User: An arginine on a surface loop, next to a tyrosine and a short acidic stretch, is the most distinctive feature of this site on dTDP-4-dehydrorhamnose 3,5-epimerase from Hymenobacter, an enzyme of dTDP-rhamnose synthesis. I want to learn what a 94-residue minibinder needs here.
The target sequence: MEIKHHALAGVIEFTPRVFGDPRGAFFESFSARIMQEAGAVGNWVQDNQSSSGVGVLRGLHFQRPPHSQAKLVRVAAGRVVDVVVDLRRSSATYGQHVKVELDARRCNMLYVPTGFAHGFMALEENTLFLYKCTDYYAPGSEGGLRWNDPTLGIDWGIDAPLVSDKDRVLPLFADFDSPFE
The starting binder, our first template: GIEEVKKKLEEIREKLAKKDNTREELRELVKELREIVDEMIKNLGIDDPDLQRAINKLENDFSKYRDLSKARAKIQAVYLLAKRIAEKEEKKRQ

Computed backbone of the complex, before any changes:
């Protein structure tokens, strides 16, 4: 397991060892021991999956305390640009983001701590995005930030992604009062 | 030039990194941000309406923030917007 700590404290990328032969390949897509040893803490209670066509962008999303979520995200098919934004008000990197390509062929995964907004844009048709969460879906605690916010300055690589009506009208960062410390 | 603005913005980031700023120190940072925004307009021709709205709102609301953590976060947000605009303009001029 290769482990990379990103510039935003607590954001951790995992690249597993992949065992291949003529029949296919095997890798550990999750190990609670490895997550804990790397500091990717969480009580993993829910797994989610989505399917997206190329240019579909989902985000930026989070859940407010007391239903905050850490996530472990990966791609089972296809490829995405994955973006996380630091929303911890006491963080030296508040409002900064990292952009990571997740690719089913590389099998890399990203740990997103609580206190981050998360989003992704599919780079291939039929992209299967999978993630584990540390708390259940809580619709009353949903929050988000607009994908094309000028303060966040995220370069997704295209000008006109396919964005849901809900995500298109999420708050701008300038008007945002973060619920995270 | 733009490099000088970026240097002044980095100094603001360094002061914010203390995290134990007093209200008076934060108030001074708001004044420094205003000066930088004015310099961007006057000396560099960079007049961004979102940045103007952001700095105006910060100045008007600063005395209303009872939570210094919130005040600090709002200052960081304006700093980051100014930084993004300066970086974008620098790339255009290259």
């Amino acid at each position: 397991m290769e482990i990379k700590h990103h510039a935003l404290a607590g954001v951790i990328e995992f690249t597993p060892r992949v065992f291949g032969d003529p029949r296919g390949a095997f890798f550990e897509s999750f190990s609670a021991r490895i997550m804990q040893e790397a500091g990717a803490v969480g009580n993993w209670v829910q797994d989610n999956q989505s399917s997206s066509g190329v240019g579909v962008l989902r985000g930026l999303h989070f859940q407010r305390p007391p239903h905050s979520q850490a996530k472990l995200v990966r791609v089972a098919a296809g490829r995405v640009v994955d973006v996380v934004v630091d929303l911890r008000r006491s963080s030296a990197t508040y409002g900064q983001h990292v952009k990571v390509e997740l690719d089913a062929r590389r099998c890399n995964m990203l740990y997103v701590p609580t206190g981050f907004a998360h989003g992704f844009m599919a780079l291939e048709e039929n992209t299967l995005f999978l993630y584990k969460c540390t708390d259940y879906y809580a619709p009353g605690s949903e929050g988000g930030l607009r994908w094309n916010d000028p303060t966040l300055g995220i370069d997704w690589g295209i000008d006109a992604p396919l964005v849901s009506d809900k995500d298109r009208v999420l708050p701008l960062f300038a008007d945002f009062d973060s619920p995270f410390e | 030039g733009i490099e000088e603005v970026k240097k002044k913005l980095e100094e603001i980031r360094e002061k914010l990194a203390k995290k134990d700023n007093t209200r008076e120190e934060l108030r001074e940072l708001v004044k420094e941000l205003r000066e930088i925004v004015d310099e961007m307009i006057k000396n560099l021709g960079i007049d961004d309406p979102d940045l103007q709205r952001a700095i105006n709102k910060l100045e008007n609301d600063f005395s209303k923030y009872r939570d210094l953590s919130k005040a600090r976060a709002k200052i960081q947000a304006v700093y980051l917007l100014a930084k993004r605009i300066a970086e974008k303009e620098e790339k255009k001029r290259q």
What holds the two together?

Advisor: That arginine is the target's R89. The binder's D67, in a loop, forms a salt bridge with it, though D67 also lies near the target's E181, a like charge. Most other contacts come from the binder's helix 4. K70 and K74 pair with the target's D177, R72 and R84 hydrogen-bond to target backbone, and A73, Q76, A77, L80 and L81 pack against the surface. Every structure and every binding effect we discuss comes from computation; none has been measured.

User: The first step carries two edits on helix 4, A73I and L81Y. A73 lies against the target's R89 and Y94, and L81 against its T151. How do they fare?

Advisor: Together they are predicted to be strongly deleterious, so the template stays. The model finds no reliable placement for the edited binder, which leaves no new contacts to read. Both side chains grow, so crowding is a plausible reason, but the pair can't tell us which edit matters.

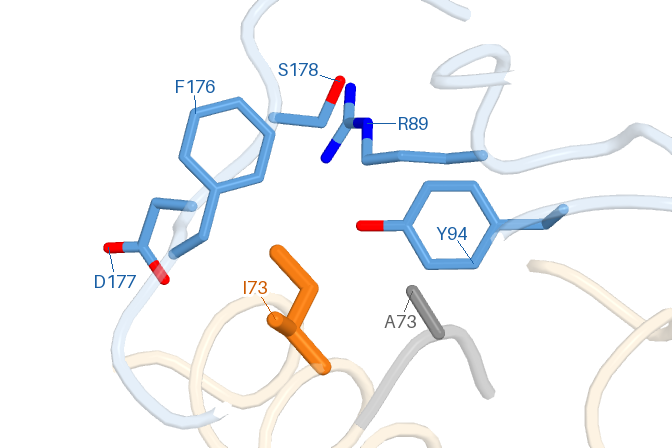
Close-up of A73I, with the old side chain gray, the new one orange, and the target's R89, Y94, F176, D177 and S178 blue. In every panel, a dashed line is a polar contact in that particular model; the text follows the consensus of the predictions, so the two can differ.

User: Next come L81F and R84S. L81 packs on the target's T151, while R84 hydrogen-bonds to the backbone of its L152. What happens?

Advisor: The double edit scores far below the template, which is kept. Again the predicted pose is unreliable. Serine is much shorter than arginine and may not reach that backbone, but L81F changes at the same time, so the blame can't be divided.

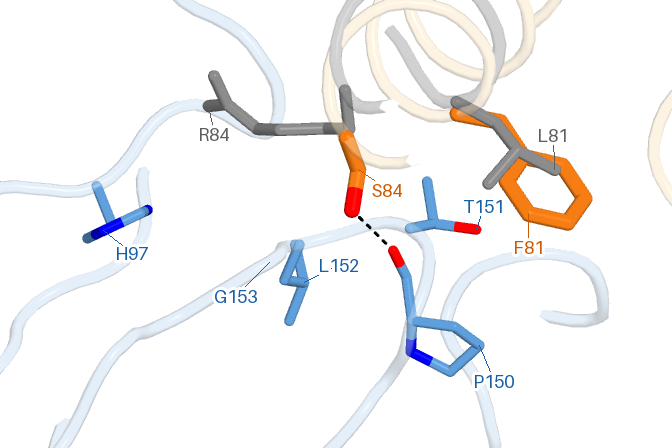
Close-up of R84S and L81F beside the target's H97, P150, T151, L152 and G153.

User: Now A73M with L80V. A73 is the small residue against R89 and Y94, and L80 packs on the target's G95. Does the pair help?

Advisor: Predicted affinity decreases, plainly though less drastically than in the steps so far, and the template is unchanged. No trustworthy contacts remain to compare. Methionine adds bulk at 73 while valine removes some at 80, so either could disturb the packing.

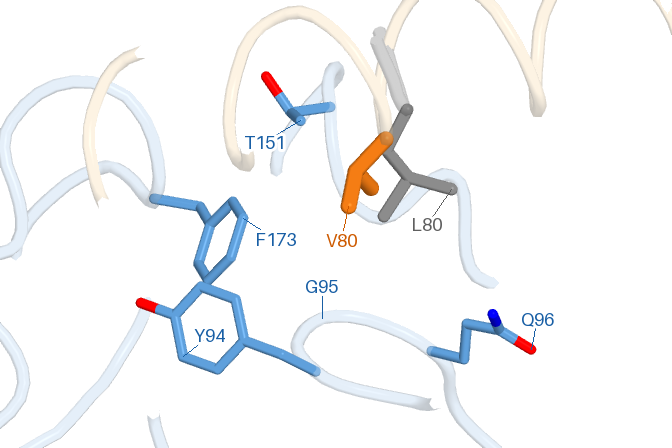
Close-up of L80V near the target's Y94, G95, Q96, T151 and F173.

User: What about R84L alone, which swaps the charged arginine near the end of helix 4 for a greasy side chain?

Advisor: It is far inferior by the score, and R84 stays. The arginine's hydrogen bond to the backbone of the target's L152 is something a leucine side chain cannot make, which probably contributes. With a single edit, the predicted loss belongs to this position, even though the new pose is too uncertain to inspect.

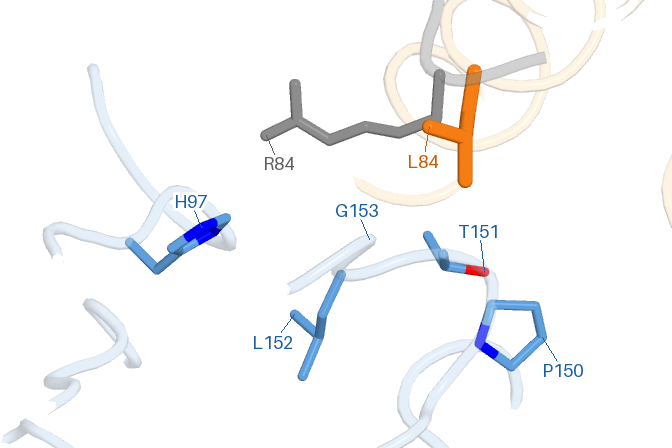
Close-up of R84L with the target's H97, P150, T151, L152 and G153.

User: K70E and K74L alter two lysines facing the target's D177. K74 also hydrogen-bonds to the backbone of F176. What is the verdict?

Advisor: This binder is predicted to bind much more weakly, and the template holds. Before the edits, both lysines form salt bridges with D177. Glutamate brings a like charge towards that aspartate and leucine brings none, so lost charge pairing is the likely reason. The share of each edit is unknown, and no dependable pose shows what replaces the old contacts.

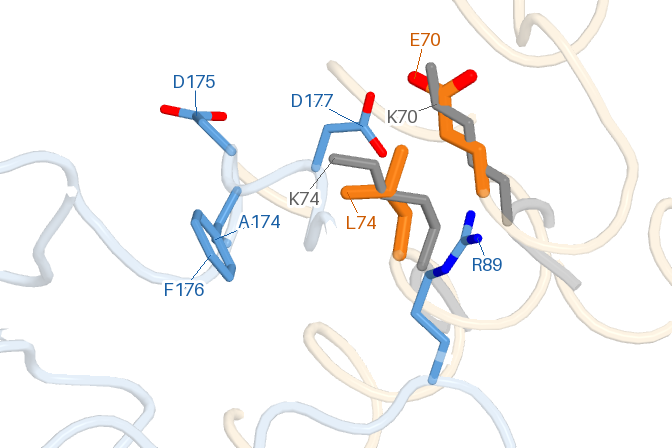
Close-up of K74L and K70E around the target's R89, A174, D175, F176 and D177.

User: I46V trims a loop residue of the binder. Does it touch the target at all?

Advisor: The edit is predicted to be neutral, and the template isn't replaced. Neither I46 nor V46 has a lasting contact with the target. A small change between two greasy side chains away from the interface would be expected to matter little.

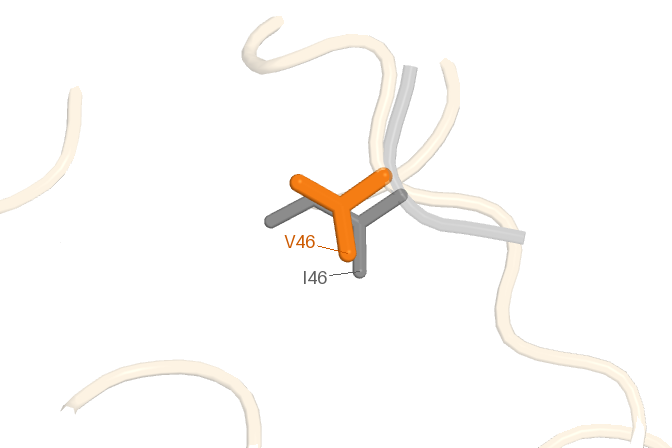
Close-up of I46V, where no target residue is close enough to be drawn.

User: L80N puts a polar amide where leucine packs on the target's G95. Is that tolerated?

Advisor: By the score it is far inferior, so L80 remains. The leucine offers a greasy surface to G95, and asparagine probably gives up much of that packing. The model can't place the variant with confidence, so any new contact is unknown.

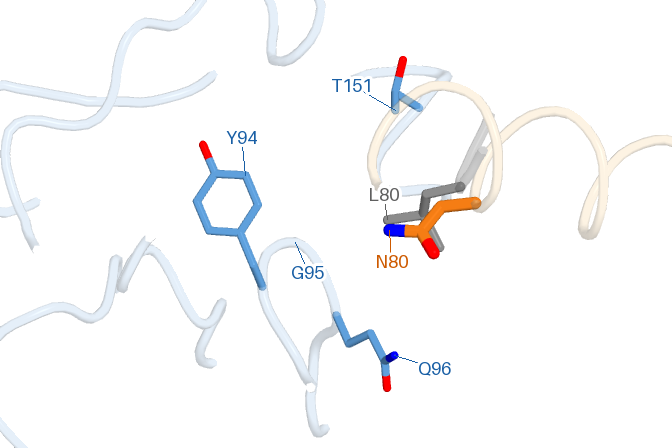
Close-up of L80N by the target's Y94, G95, Q96 and T151.

User: A73M returns, this time without L80V. What does it do alone?

Advisor: Predicted affinity decreases sharply, and the template keeps A73. This isolates the edit: methionine at 73 is enough to do the damage. Alanine is small where the helix meets R89 and Y94, and a longer side chain may not fit, which would also suit the result with isoleucine. The pose is again unreliable, so crowding remains an inference.

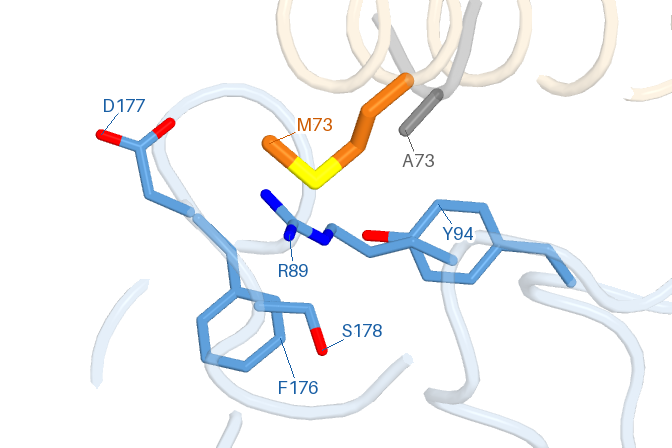
Close-up of A73M with the target's R89, Y94, F176, D177 and S178.

User: And L80D, which sets a negative charge against G95?

Advisor: It scores far below the template, and L80 survives once more. Aspartate is shorter than leucine and charged, so it is poorly suited to replace greasy packing. As with asparagine, no firm pose emerges.

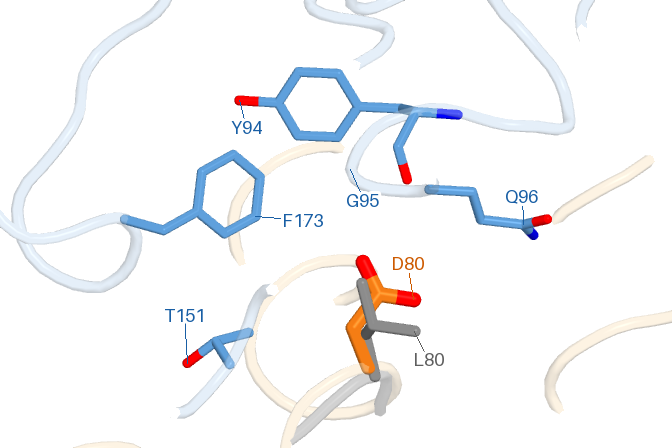
Close-up of L80D, laid onto the earlier design's pose, with the target's Y94, G95, Q96, T151 and F173.

User: S69D and R72H sit near the start of helix 4. S69 only grazes the target's R89 and E181, and R72 hydrogen-bonds to the backbone of R89. How does this pair do?

Advisor: The pair is predicted to be deleterious, and the template stands. Histidine is shorter than arginine and may lose the backbone hydrogen bond. The new aspartate could attract R89 but repel E181. Without a reliable pose or single edits, the cause stays open.

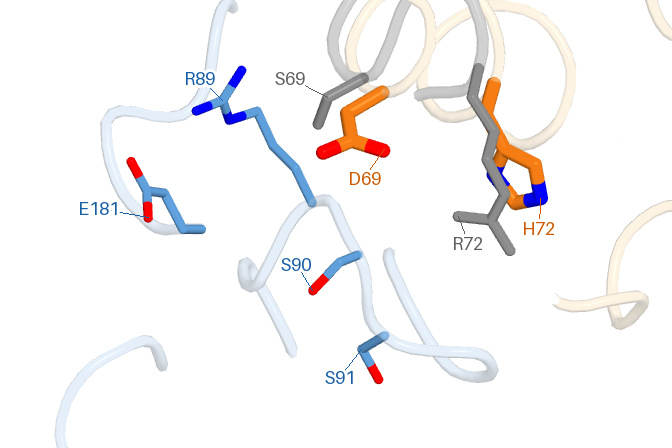
Close-up of S69D and R72H near the target's R89, S90, S91 and E181.

User: D50E, on helix 3, comes with S69A. D50 has no steady contact with the target at this point. Does the pair change much?

Advisor: Yes, it is predicted to bind more weakly, and neither edit is kept. Here the pose can be read: A69 lightly touches the target's R89 and S90, E50 still makes no lasting contact, and D67 is no longer close to the like-charged E181. Easing that repulsion should help if anything, so the contacts don't explain the drop.

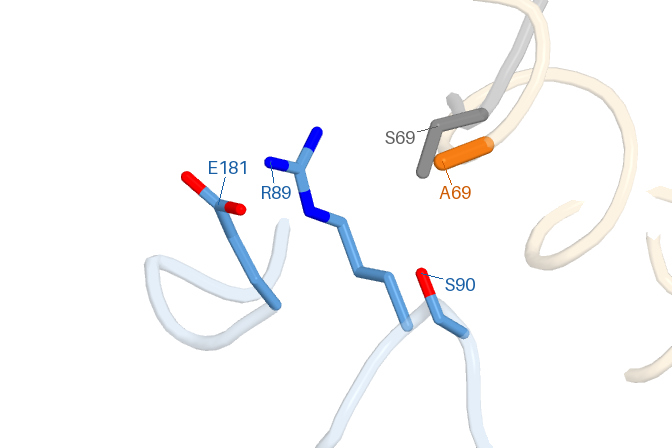
Close-up of S69A with the target's R89, S90 and E181.

User: Q76M replaces a polar side chain in the middle of helix 4, where Q76 packs on the target's Y94. What is predicted?

Advisor: The edit is predicted to be beneficial, and M76 enters the template. Both side chains pack on Y94, so the partner is the same and the chemistry differs. Methionine is greasier than glutamine, which probably suits the tyrosine's aromatic ring better.

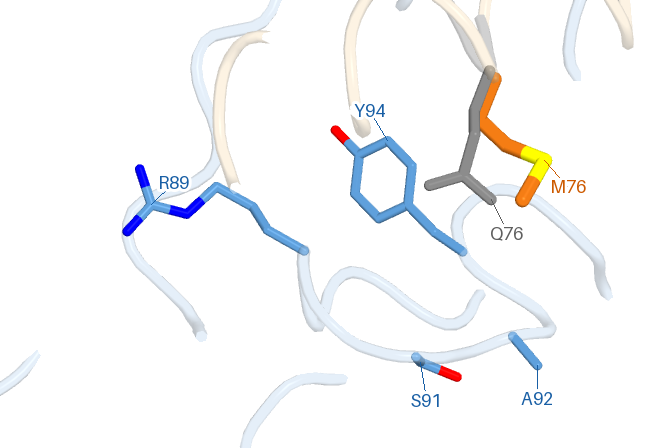
Close-up of Q76M with the target's R89, S91, A92 and Y94.

User: From that new template, A17L and P49Y are made together. A17, on helix 1, just brushes the target's A92, and P49, on helix 3, has no steady contact. Where does this land?

Advisor: The double edit is superior by the score and becomes the template. L17 now packs on A92, which fits a larger greasy side chain. Y49 itself still has no steady contact with the target. Elsewhere, K19 hydrogen-bonds to the backbone of the target's S90, D50 packs on P150, and R53 forms a salt bridge with D175. Which edit brings the predicted gain can't be settled.

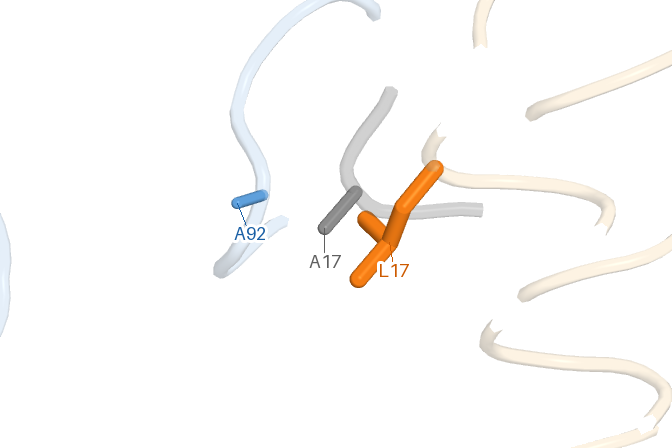
Close-up of A17L beside the target's A92.

User: N56R and K70R both add arginine. N56, on helix 3, lacks a steady contact, and in this template K70 packs on the target's R89. Does extra arginine pay?

Advisor: There is practically no difference in the score, so the template is retained. R56 finds no steady partner. R70 gains a salt bridge with D177 and a hydrogen bond to the backbone of S178, yet it also sits near the like charge of R89. That repulsion may offset the new contacts.

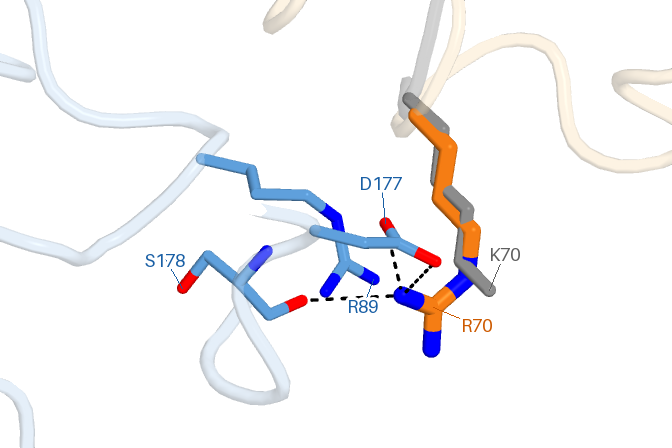
Close-up of K70R with the target's R89, D177 and S178.

User: L17E and D67E are next. L17 packs on A92, and D67 pairs with R89 while lying near E181. How does the template compare?

Advisor: The template comes out ahead, as the pair is predicted to bind more weakly. E67 keeps both the salt bridge and the nearby like charge, whereas E17 loses its hold on A92. A charged side chain is a poor match for that small greasy residue, which may be part of the reason. K19, D50 and K57 also lose contacts, while S69, K70 and R72 gain polar ones, so the balance isn't simple.

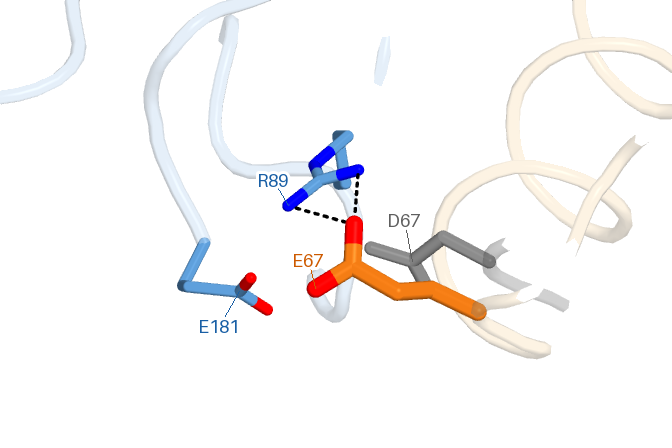
Close-up of D67E with the target's R89 and E181.

User: K70R is then tried alone. Does it do anything without N56R?

Advisor: Its predicted effect is neutral, and K70 stays. The side chain shifts its packing from the target's R89 to D177, with no salt bridge this time. Lysine and arginine carry the same positive charge, so a near-equal result is unsurprising.

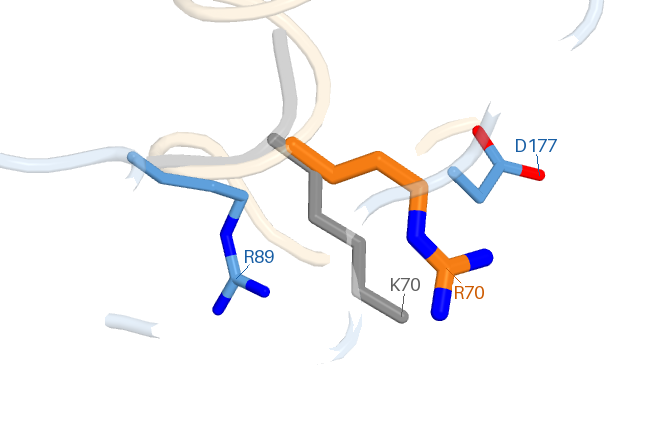
Close-up of K70R with the target's R89 and D177.

User: Finally, I46V joins K70R. Does the combination add up to more?

Advisor: No, the score barely moves, and the template is kept. V46 again makes no steady contact. R70 regains the salt bridge with D177 and the hydrogen bond to the backbone of S178, but K74 loses its own salt bridge with D177. One partner seems to be traded for another.

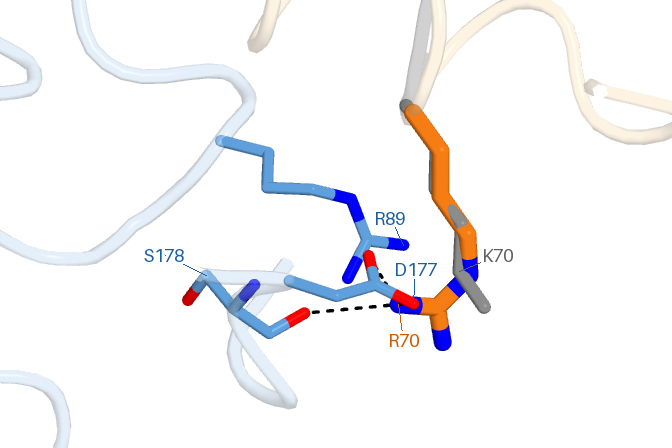
Close-up of K70R, from the step that also carries I46V, with the target's R89, D177 and S178.

User: Which design stands best, then?

Advisor: The best is the template carrying Q76M, A17L and P49Y, which scores far above the starting binder. Its predicted interface is confident.
The final binder: GIEEVKKKLEEIREKLLKKDNTREELRELVKELREIVDEMIKNLGIDDYDLQRAINKLENDFSKYRDLSKARAKIMAVYLLAKRIAEKEEKKRQ

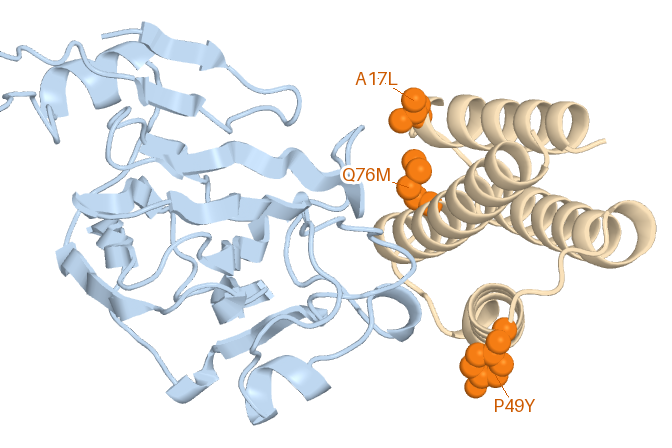
The whole final complex, with the target pale blue, the binder pale orange, and the side chains that differ from the start as orange spheres.

User: So what does this target want from a binder?

Advisor: The predictions favor a helix laid along the target's R89 and Y94, with a small residue at 73, since methionine alone is costly there. Position 76 favors a greasy, flexible side chain against Y94. Position 80 favors leucine over G95; asparagine and aspartate are both predicted to hurt, while valine was tried only beside A73M. L81 is best kept, though its aromatic replacements were never tested alone.

Around these, charge and hydrogen bonding matter. R84 should stay, because leucine there is costly by itself. An acid at 67 can pair with R89, and glutamate keeps that contact, though its own effect on the score is unknown. Facing D177, position 70 accepts lysine or arginine about equally. Keeping K74 positive and avoiding an acid at 70 also looks wise, but those losses came from a joint edit. The evidence for R72 and S69 is similarly shared.

At the edge, a greasy residue at 17 suits A92 and a charged one looks unfavorable, with the caveat that both came with partner edits. What to avoid, then, is bulk at 73, polar or acidic groups at 80, and the loss of R84. Whether any of these designs truly binds remains to be tested.